The target is the sulfur carrier protein ThiS from Dermatophilaceae.

Target sequence: MPDPAHDHHLHAAPDEAPVDADPVGAVRVHVNDEPRTVATGTTCRDLVADLTGRAIGDDGRPLEGPGLGSALAVDGEVVPRGAWALTPLTDGARLEFVTAVQGG

Starting nanobody, numbered sequentially along its chain: QVQLVESGGGLVQAGGSLRLSCAASGRPISDFIMAWFRQAPGKEREFVAAVNDGGETYYADSVKGRFTISRDNAKNTVFLQMNSLKPEDTAVYYCAAFPIGYYYSDSDEDAYWGQGTQVTVSS

Here is the predicted structure of the unmutated complex.
């Protein structure tokens, strides 16, 4: 795969290494087996908002638009929609997030 | 307002297979994301597998490659095929239904649960 702009890959321009240290004040989680870094204090509600592109209220419902059919488990345990805003993500958490095709 | 009844649990030797069924009544399973959870003695209930209304499947890392969730909307039934079973899979397995829809907020629960079926894997 060619180097972007060859600019920096004299070999192996080691820049852009895909493995980066997390920034100070960040935690790393996995969502459906994909790693994701979020700021410390990010809640399940914030993450769902990011994943869906929807503004999500404190009750776990979208602030506007069609409803969101979804289920979330953190480290294997269901987090009910009403608790999303009160549940911060912790470093190393493994999340399973399931969304409906037809929203609701 | 959906009732879920699991079946198919039992005692099986390690390395064996078992198929769980979850029969739903009262509402069609097409209204829900369907899932399996399990609870081992002394532990919290944990996620096992889920399937959404479009057939997309999700699995916990501990079961990926060994378990397969499926749904049959015509039979209003969800299945969990469990292969290569290990003693740590011993648990009560629960079927769960998570409503799809904007309107569930006033009258629906966040989830509906079955009574559970015991799976015991002997070494």

Every structure and binding outcome here comes from computation rather than experiment.

## Candidate 1

If A50→I/Y58→K went into the binder, would the modelled complex be more or less stable?

Prediction: Less stable. In the starting binder, both CDR2 residues rest against target V98, and Y58 also meets target N32. The candidate cannot be placed on the target with confidence. Isoleucine may crowd a space suited to alanine, or lysine may be a poor substitute for the aromatic ring. The starting design remains the running best.

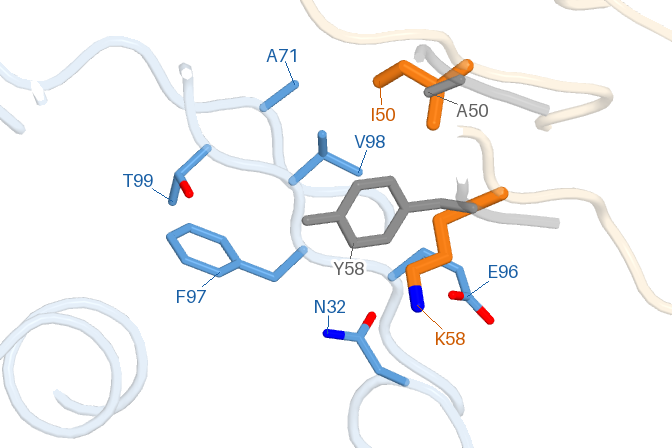
A50→I/Y58→K near target N32, E96 and V98, with old side chains in gray, new ones in orange and target residues in blue. Dashes in these pictures mark polar contacts in a single prediction; some don't hold up in repeat predictions, and the text doesn't count them.

## Candidate 2

Which label would you choose for Y104→R/D110→Q: beneficial, detrimental or neutral?

Prediction: Detrimental. Binder Y104, in CDR3, hydrogen-bonds to target R81 and the backbone of target L68, while binder D110 grazes target P80, R81 and G82. No reliable pose emerges after the swaps. Adding a positive charge and removing a negative one near a target arginine may be the problem. Neither swap is kept.

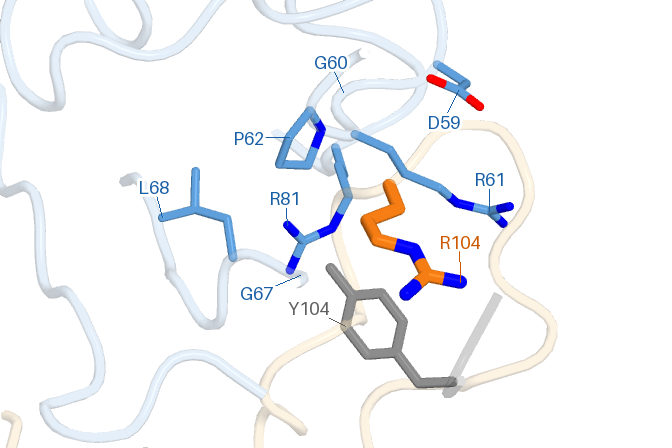
Y104→R laid onto the earlier design's pose, near target R61, L68 and R81.

## Candidate 3

What's the binding verdict on G101→D/Y102→L?

Prediction: Favorable, with stronger binding expected. Binder G101 has no lasting contact, but aspartate there lies against target G67 and L68 and hydrogen-bonds to the latter's backbone. Leucine gives up the contacts that binder Y102 makes with target P66 and G67, and binder Y104 lets go of target R81. The new hold on the target loop may outweigh these losses, though neither swap is tested alone. This becomes the running best.

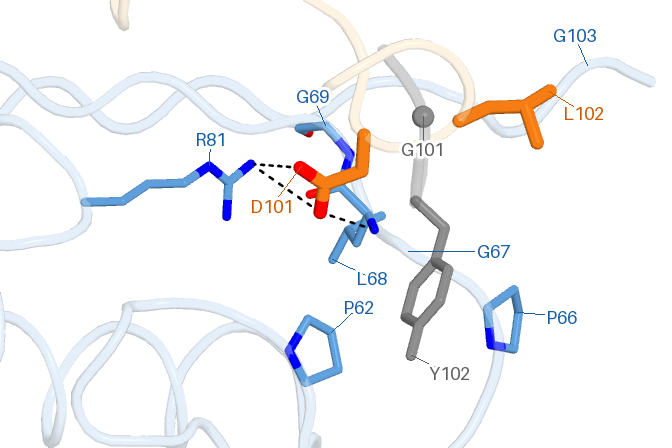
G101→D/Y102→L beside target P66, G67, L68 and R81.

## Candidate 4

Would I33→Y/F98→E make the modelled complex more or less stable?

Prediction: Far less stable. Binder I33, in CDR1, sits on target S70, V98 and T99, and binder F98, in CDR3, covers target A71 and V78. The candidate has no dependable pose and is dropped. This largely nonpolar surface may lack room for tyrosine, and burying a glutamate against it would probably be costly.

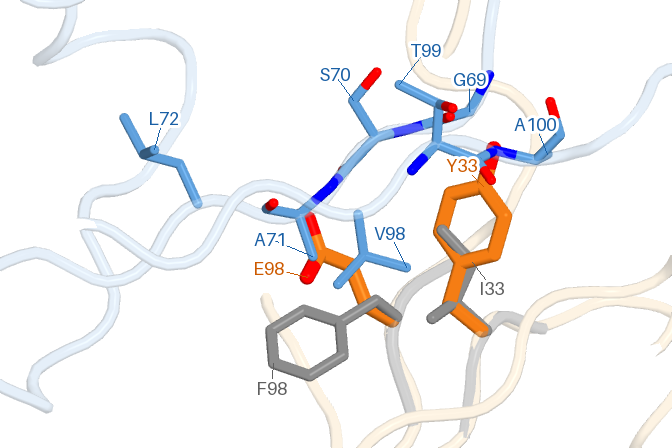
I33→Y/F98→E laid onto the earlier design's pose, near target S70, A71, V98 and T99.

## Candidate 5

Is I33→T/I100→Y beneficial, detrimental or neutral?

Prediction: Strongly detrimental. The swaps replace binder I33, on the target's strands, and binder I100, against target A100, leaving the binding arrangement uncertain. Threonine offers less nonpolar surface than isoleucine, while tyrosine needs more space, so either could spoil the fit. Both isoleucines stay.

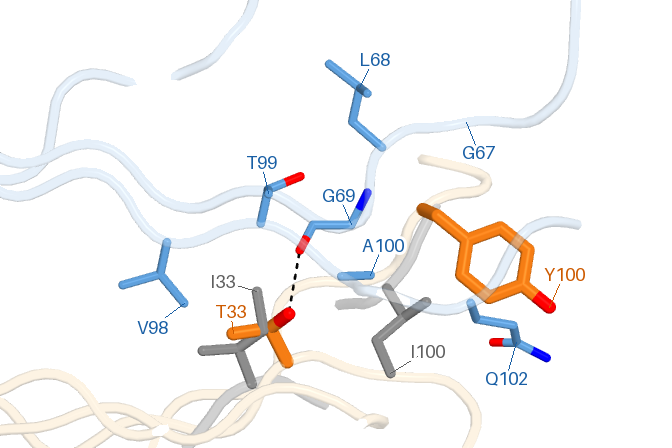
I33→T/I100→Y near target G69, V98, T99 and A100.

## Candidate 6

What's the binding verdict on D110→S?

Prediction: Indifferent, with no real change in computed binding. Aspartate and serine at this CDR3 position both touch target P80, which suggests that this contact does not need a charge. The running best keeps D110.

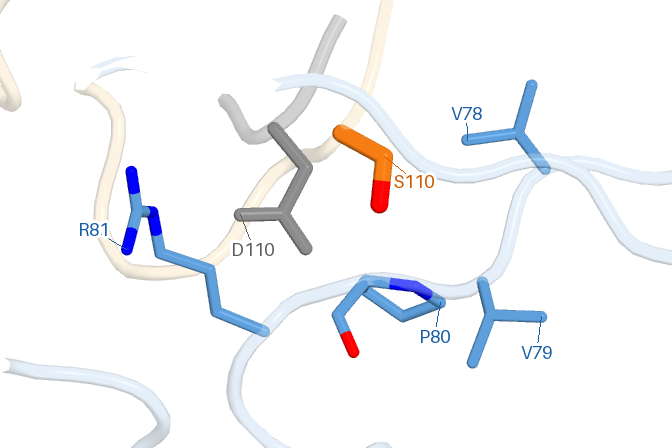
D110→S beside target V79, P80 and R81.

## Candidate 7

With F98→I/I100→E/D101→N/S105→M in CDR3, would the modelled complex be more or less stable?

Prediction: Less stable. Binder I98 still reaches target A71 and V78, and binder E100 meets target G69 as well as A100. However, binder N101 loses the aspartate's hold on target G67 and L68, and binder M105 only brushes target R61. Contacts shift elsewhere too, with binder A50 leaving target V98. The lost loop contact or a charge beside target A100 could be responsible. None of the swaps is retained.

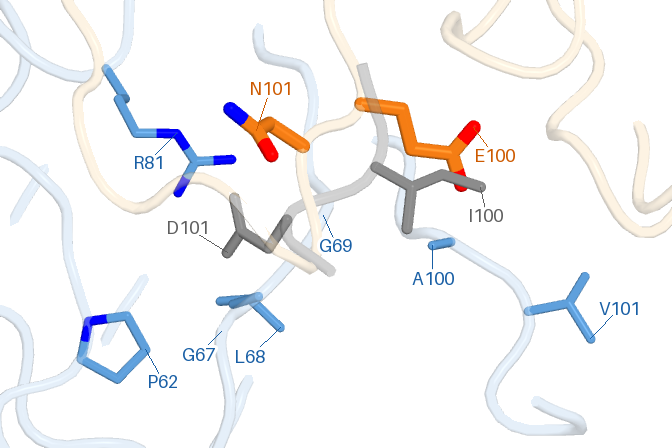
I100→E/D101→N near target G67, L68, G69 and A100.

## Candidate 8

Which label fits D53→F/P99→Q: beneficial, detrimental or neutral?

Prediction: Strongly detrimental. Binder D53, in CDR2, lies against target A100 and V101 and hydrogen-bonds to the latter's backbone, while binder P99 hardly reaches target G69. The candidate yields no trustworthy pose and is set aside. A phenylalanine side chain cannot make that hydrogen bond, and losing proline may loosen CDR3.

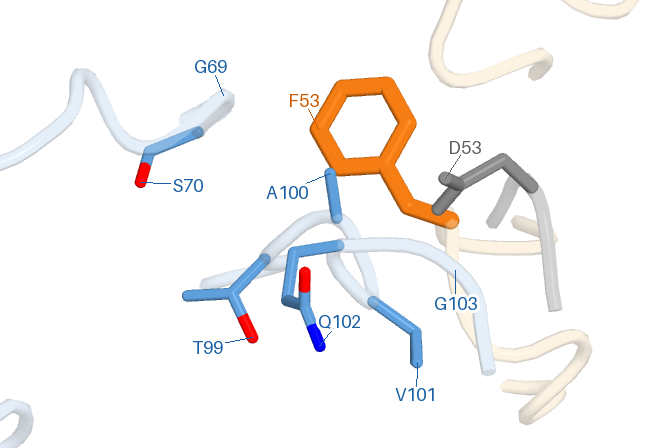
D53→F laid onto the earlier design's pose, near target A100, V101 and Q102.

## Candidate 9

What's the binding verdict on D53→L/G54→D?

Prediction: Unfavorable, with weaker binding expected. Binder L53 touches target A100 and forms a backbone-to-backbone hydrogen bond with it, but the bond to target V101 is gone. The new binder D54 meets target V101, which glycine only grazes, and bonds to the backbone of target Q102. Moving the aspartate along by one residue apparently does not make up for its loss at 53. The running best is unchanged.

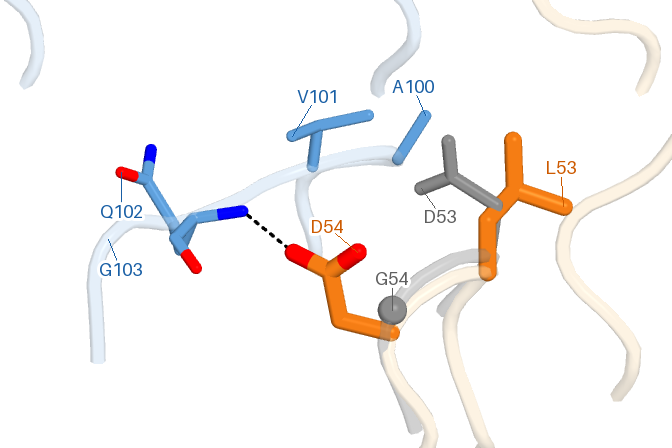
D53→L/G54→D beside target A100, V101 and Q102.

## Candidate 10

If P99→S/Y103→D/Y104→D/E109→D went into the binder, would the modelled complex be more or less stable?

Prediction: More stable. Binder Y103 has no steady partner, whereas D103 forms a salt bridge with target R61. Binder L102 now meets that arginine too, and binder I33 gains contact with target A100. The other swapped residues touch the target faintly or not at all. The salt bridge is a plausible explanation, but its effect is not isolated. All four swaps enter the running best.

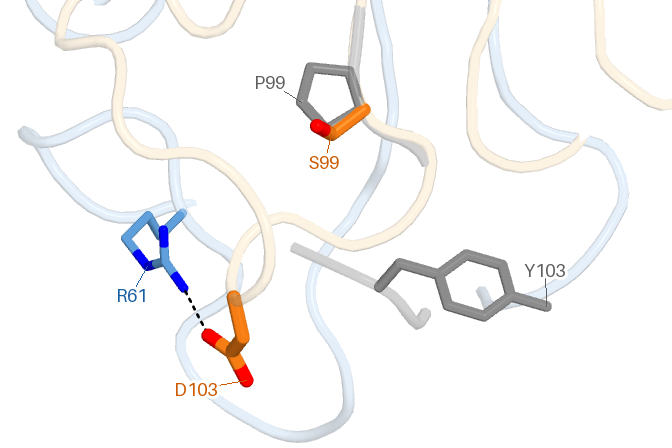
P99→S/Y103→D with target R61, the old binder laid onto the new pose.

## Candidate 11

Would you call I33→L/D53→I/Y58→W/D110→Y beneficial, detrimental or neutral?

Prediction: Strongly detrimental. In the running best, I33 and Y58 both touch target V98, D53 bonds to the backbone of target V101 and Q102, and D110 now forms a salt bridge with target R81. The candidate cannot be positioned reliably and is discarded. Reshaping two packing residues and removing two carboxylates offers several possible causes, which cannot be separated here.

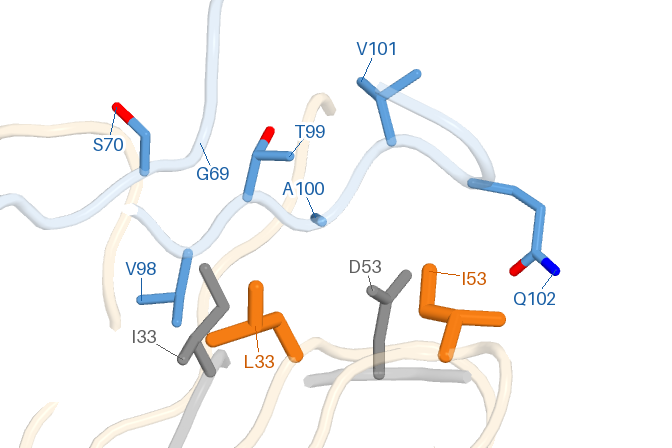
I33→L/D53→I near target S70, V98, A100 and V101.

## Candidate 12

What's the binding verdict on S99→P?

Prediction: Favorable, with stronger computed binding. Serine and the restored proline both just skim target G69 and S70, so contacts do not explain the gain. Proline restricts the backbone and may hold CDR3 in a useful shape. It joins the running best, a reminder that a successful group of swaps can include one worth undoing.

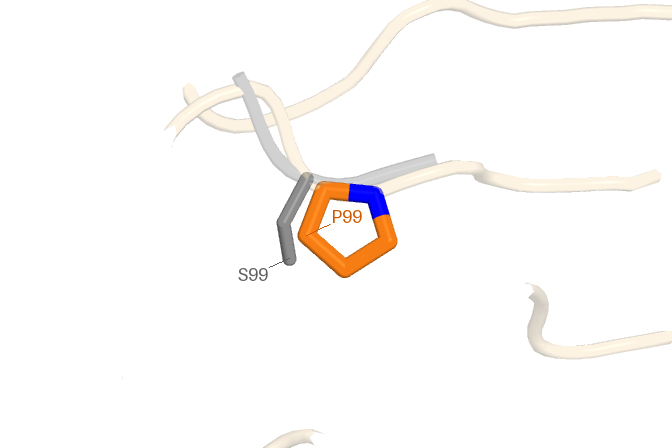
S99→P in the binder, with no target residue close enough to be drawn.

## Candidate 13

Would D103→Y/D110→Y leave the modelled complex more or less stable?

Prediction: Far less stable. Binder D103 pairs with target R61, while binder D110 rests on target P80 and R81 and bonds to the latter's backbone. Neither tyrosine keeps a steady contact. A new hydrogen bond from binder D109 to the backbone of target G82, and contact between binder F37 and target A73, seem too little to compensate. Both aspartates stay.

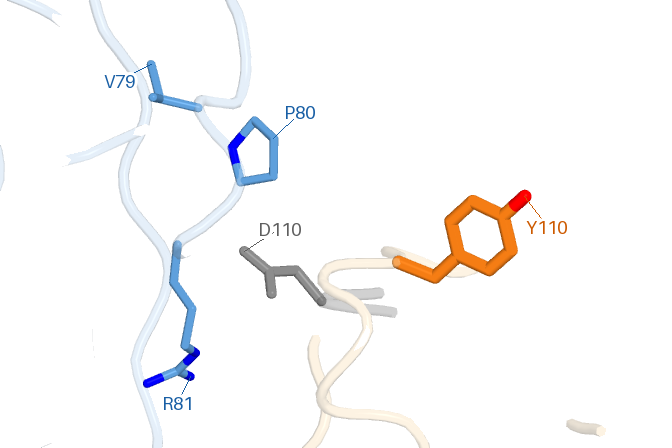
D110→Y beside target V79, P80 and R81.

## Candidate 14

Which label would you give A50→L/Y58→F/F98→Y/D110→E: beneficial, detrimental or neutral?

Prediction: Strongly detrimental. Each swap stays within a chemical family, yet the candidate has no convincing pose. Binder A50 and Y58 share target V98, binder F98 covers target A71 and V78, and binder D110 meets target P80 and R81. Extra bulk at 50 or a hydroxyl at 98 might upset close packing, although no single cause is established. The running best stands.

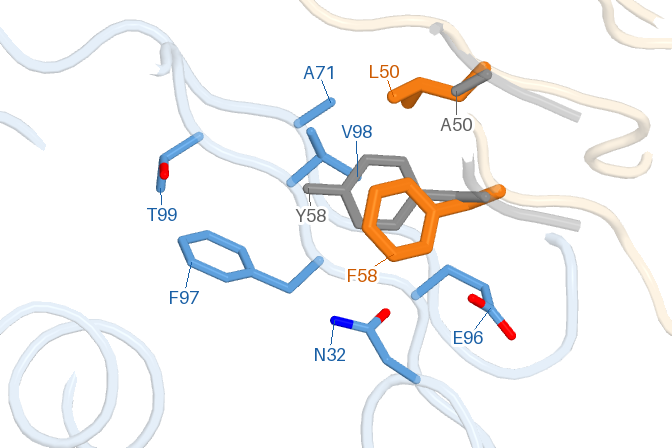
A50→L/Y58→F near target N32, A71 and V98.

## Candidate 15

What's the binding verdict on D53→L/I100→L?

Prediction: Unfavorable, with much weaker binding expected. Binder L53 again bonds through its backbone to target A100, but the aspartate's bonds to target V101 and Q102 disappear. Binder L100 touches target A100, as isoleucine does. The drop is larger than in candidate 9, perhaps because no aspartate at 54 steps in, or because leucine at 100 shifts CDR3, where L102 loses target G67. Neither swap is kept.

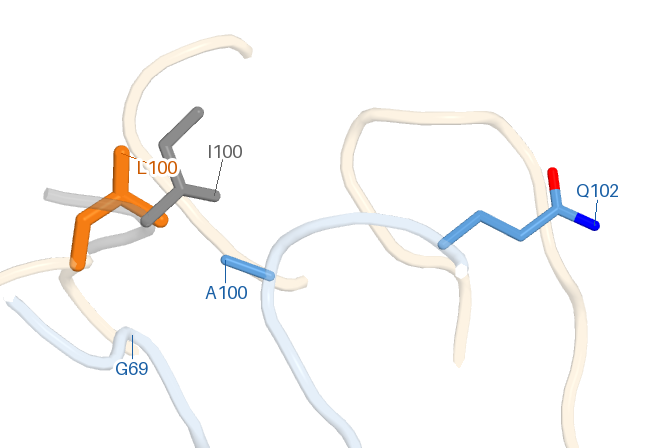
I100→L near target G69, A100 and Q102.

## Candidate 16

With I100→R/L102→Y in the binder, would the modelled complex be more or less stable?

Prediction: Less stable. Arginine trades contact with target A100 for a backbone-to-backbone hydrogen bond with target G69. Binder L102 by now nestles among target R61, G67, L68 and R81, and tyrosine retains only the last of these. The salt bridge to target R61 also passes from binder D103 to D104. Poorer packing is a likely cause, and the running best is unchanged.

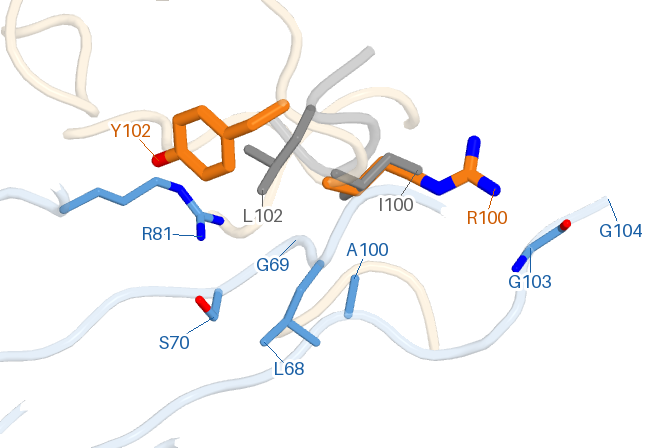
I100→R/L102→Y near target L68, G69, R81 and A100.

## Candidate 17

Is Y58→G beneficial, detrimental or neutral?

Prediction: Strongly detrimental. Binder Y58 lies against target N32 and V98, and glycine holds neither. The binder's framework also loses packing, at E44 with target E77 and at F47 with target G76. This lone swap ties the loss to position 58, probably because the ring both covers the target and steadies the pose. The tyrosine stays.

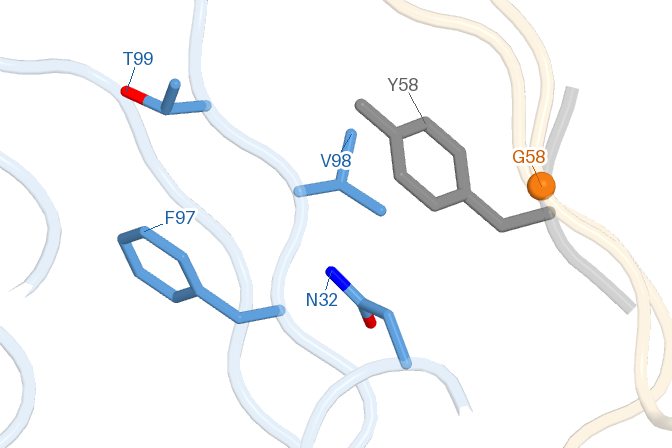
Y58→G beside target N32, F97 and V98.

## What this target wants

The overall best is candidate 12, which carries G101→D/Y102→L/Y103→D/Y104→D/E109→D. It is predicted to bind far better than the starting design, with a confidently modelled interface.

Final sequence: QVQLVESGGGLVQAGGSLRLSCAASGRPISDFIMAWFRQAPGKEREFVAAVNDGGETYYADSVKGRFTISRDNAKNTVFLQMNSLKPEDTAVYYCAAFPIDLDDSDSDDDAYWGQGTQVTVSS

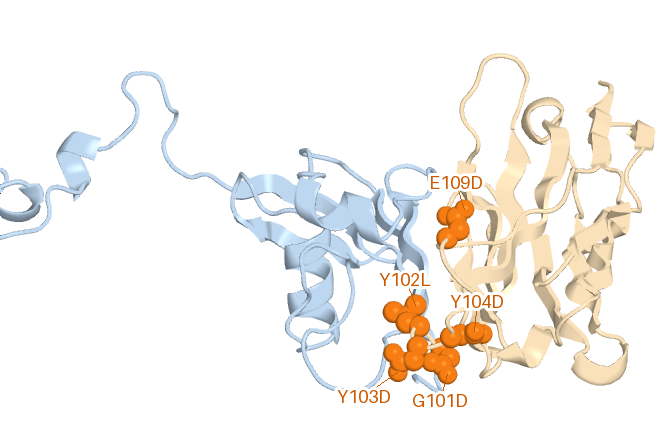
The whole final complex, with the target in pale blue, the binder in pale orange and side chains that differ from the start as orange spheres.

The predictions favor preserving the nonpolar center of the interface: binder I33, a small A50 and an aromatic Y58 around target V98; binder F37, F98 and W113 on target V78; and binder I100 against target A100. Among these, only Y58 is tested alone.

Around that center, they favor polar partners. Binder D53 bonds to the backbone of target V101 and Q102. Binder F47 and N52 also bond to the target's backbone, and binder D61 and K64 form salt bridges with target R94 and D33, respectively, though these four binder positions are never varied.

In CDR3, the predictions favor proline at 99, leucine at 102 and an acidic loop near target R61 and R81, with binder D103 supplying a salt bridge. Binder position 110 tolerates serine in an earlier design, so its charge may be optional.

They disfavor stripping the side chain from binder position 58. Judging from combined swaps, they also argue against hydrophobic replacements at 53, larger residues at 50, reshaping 33, charges at 98 or 100, tyrosine at 110 and added positive charge near the target's arginines.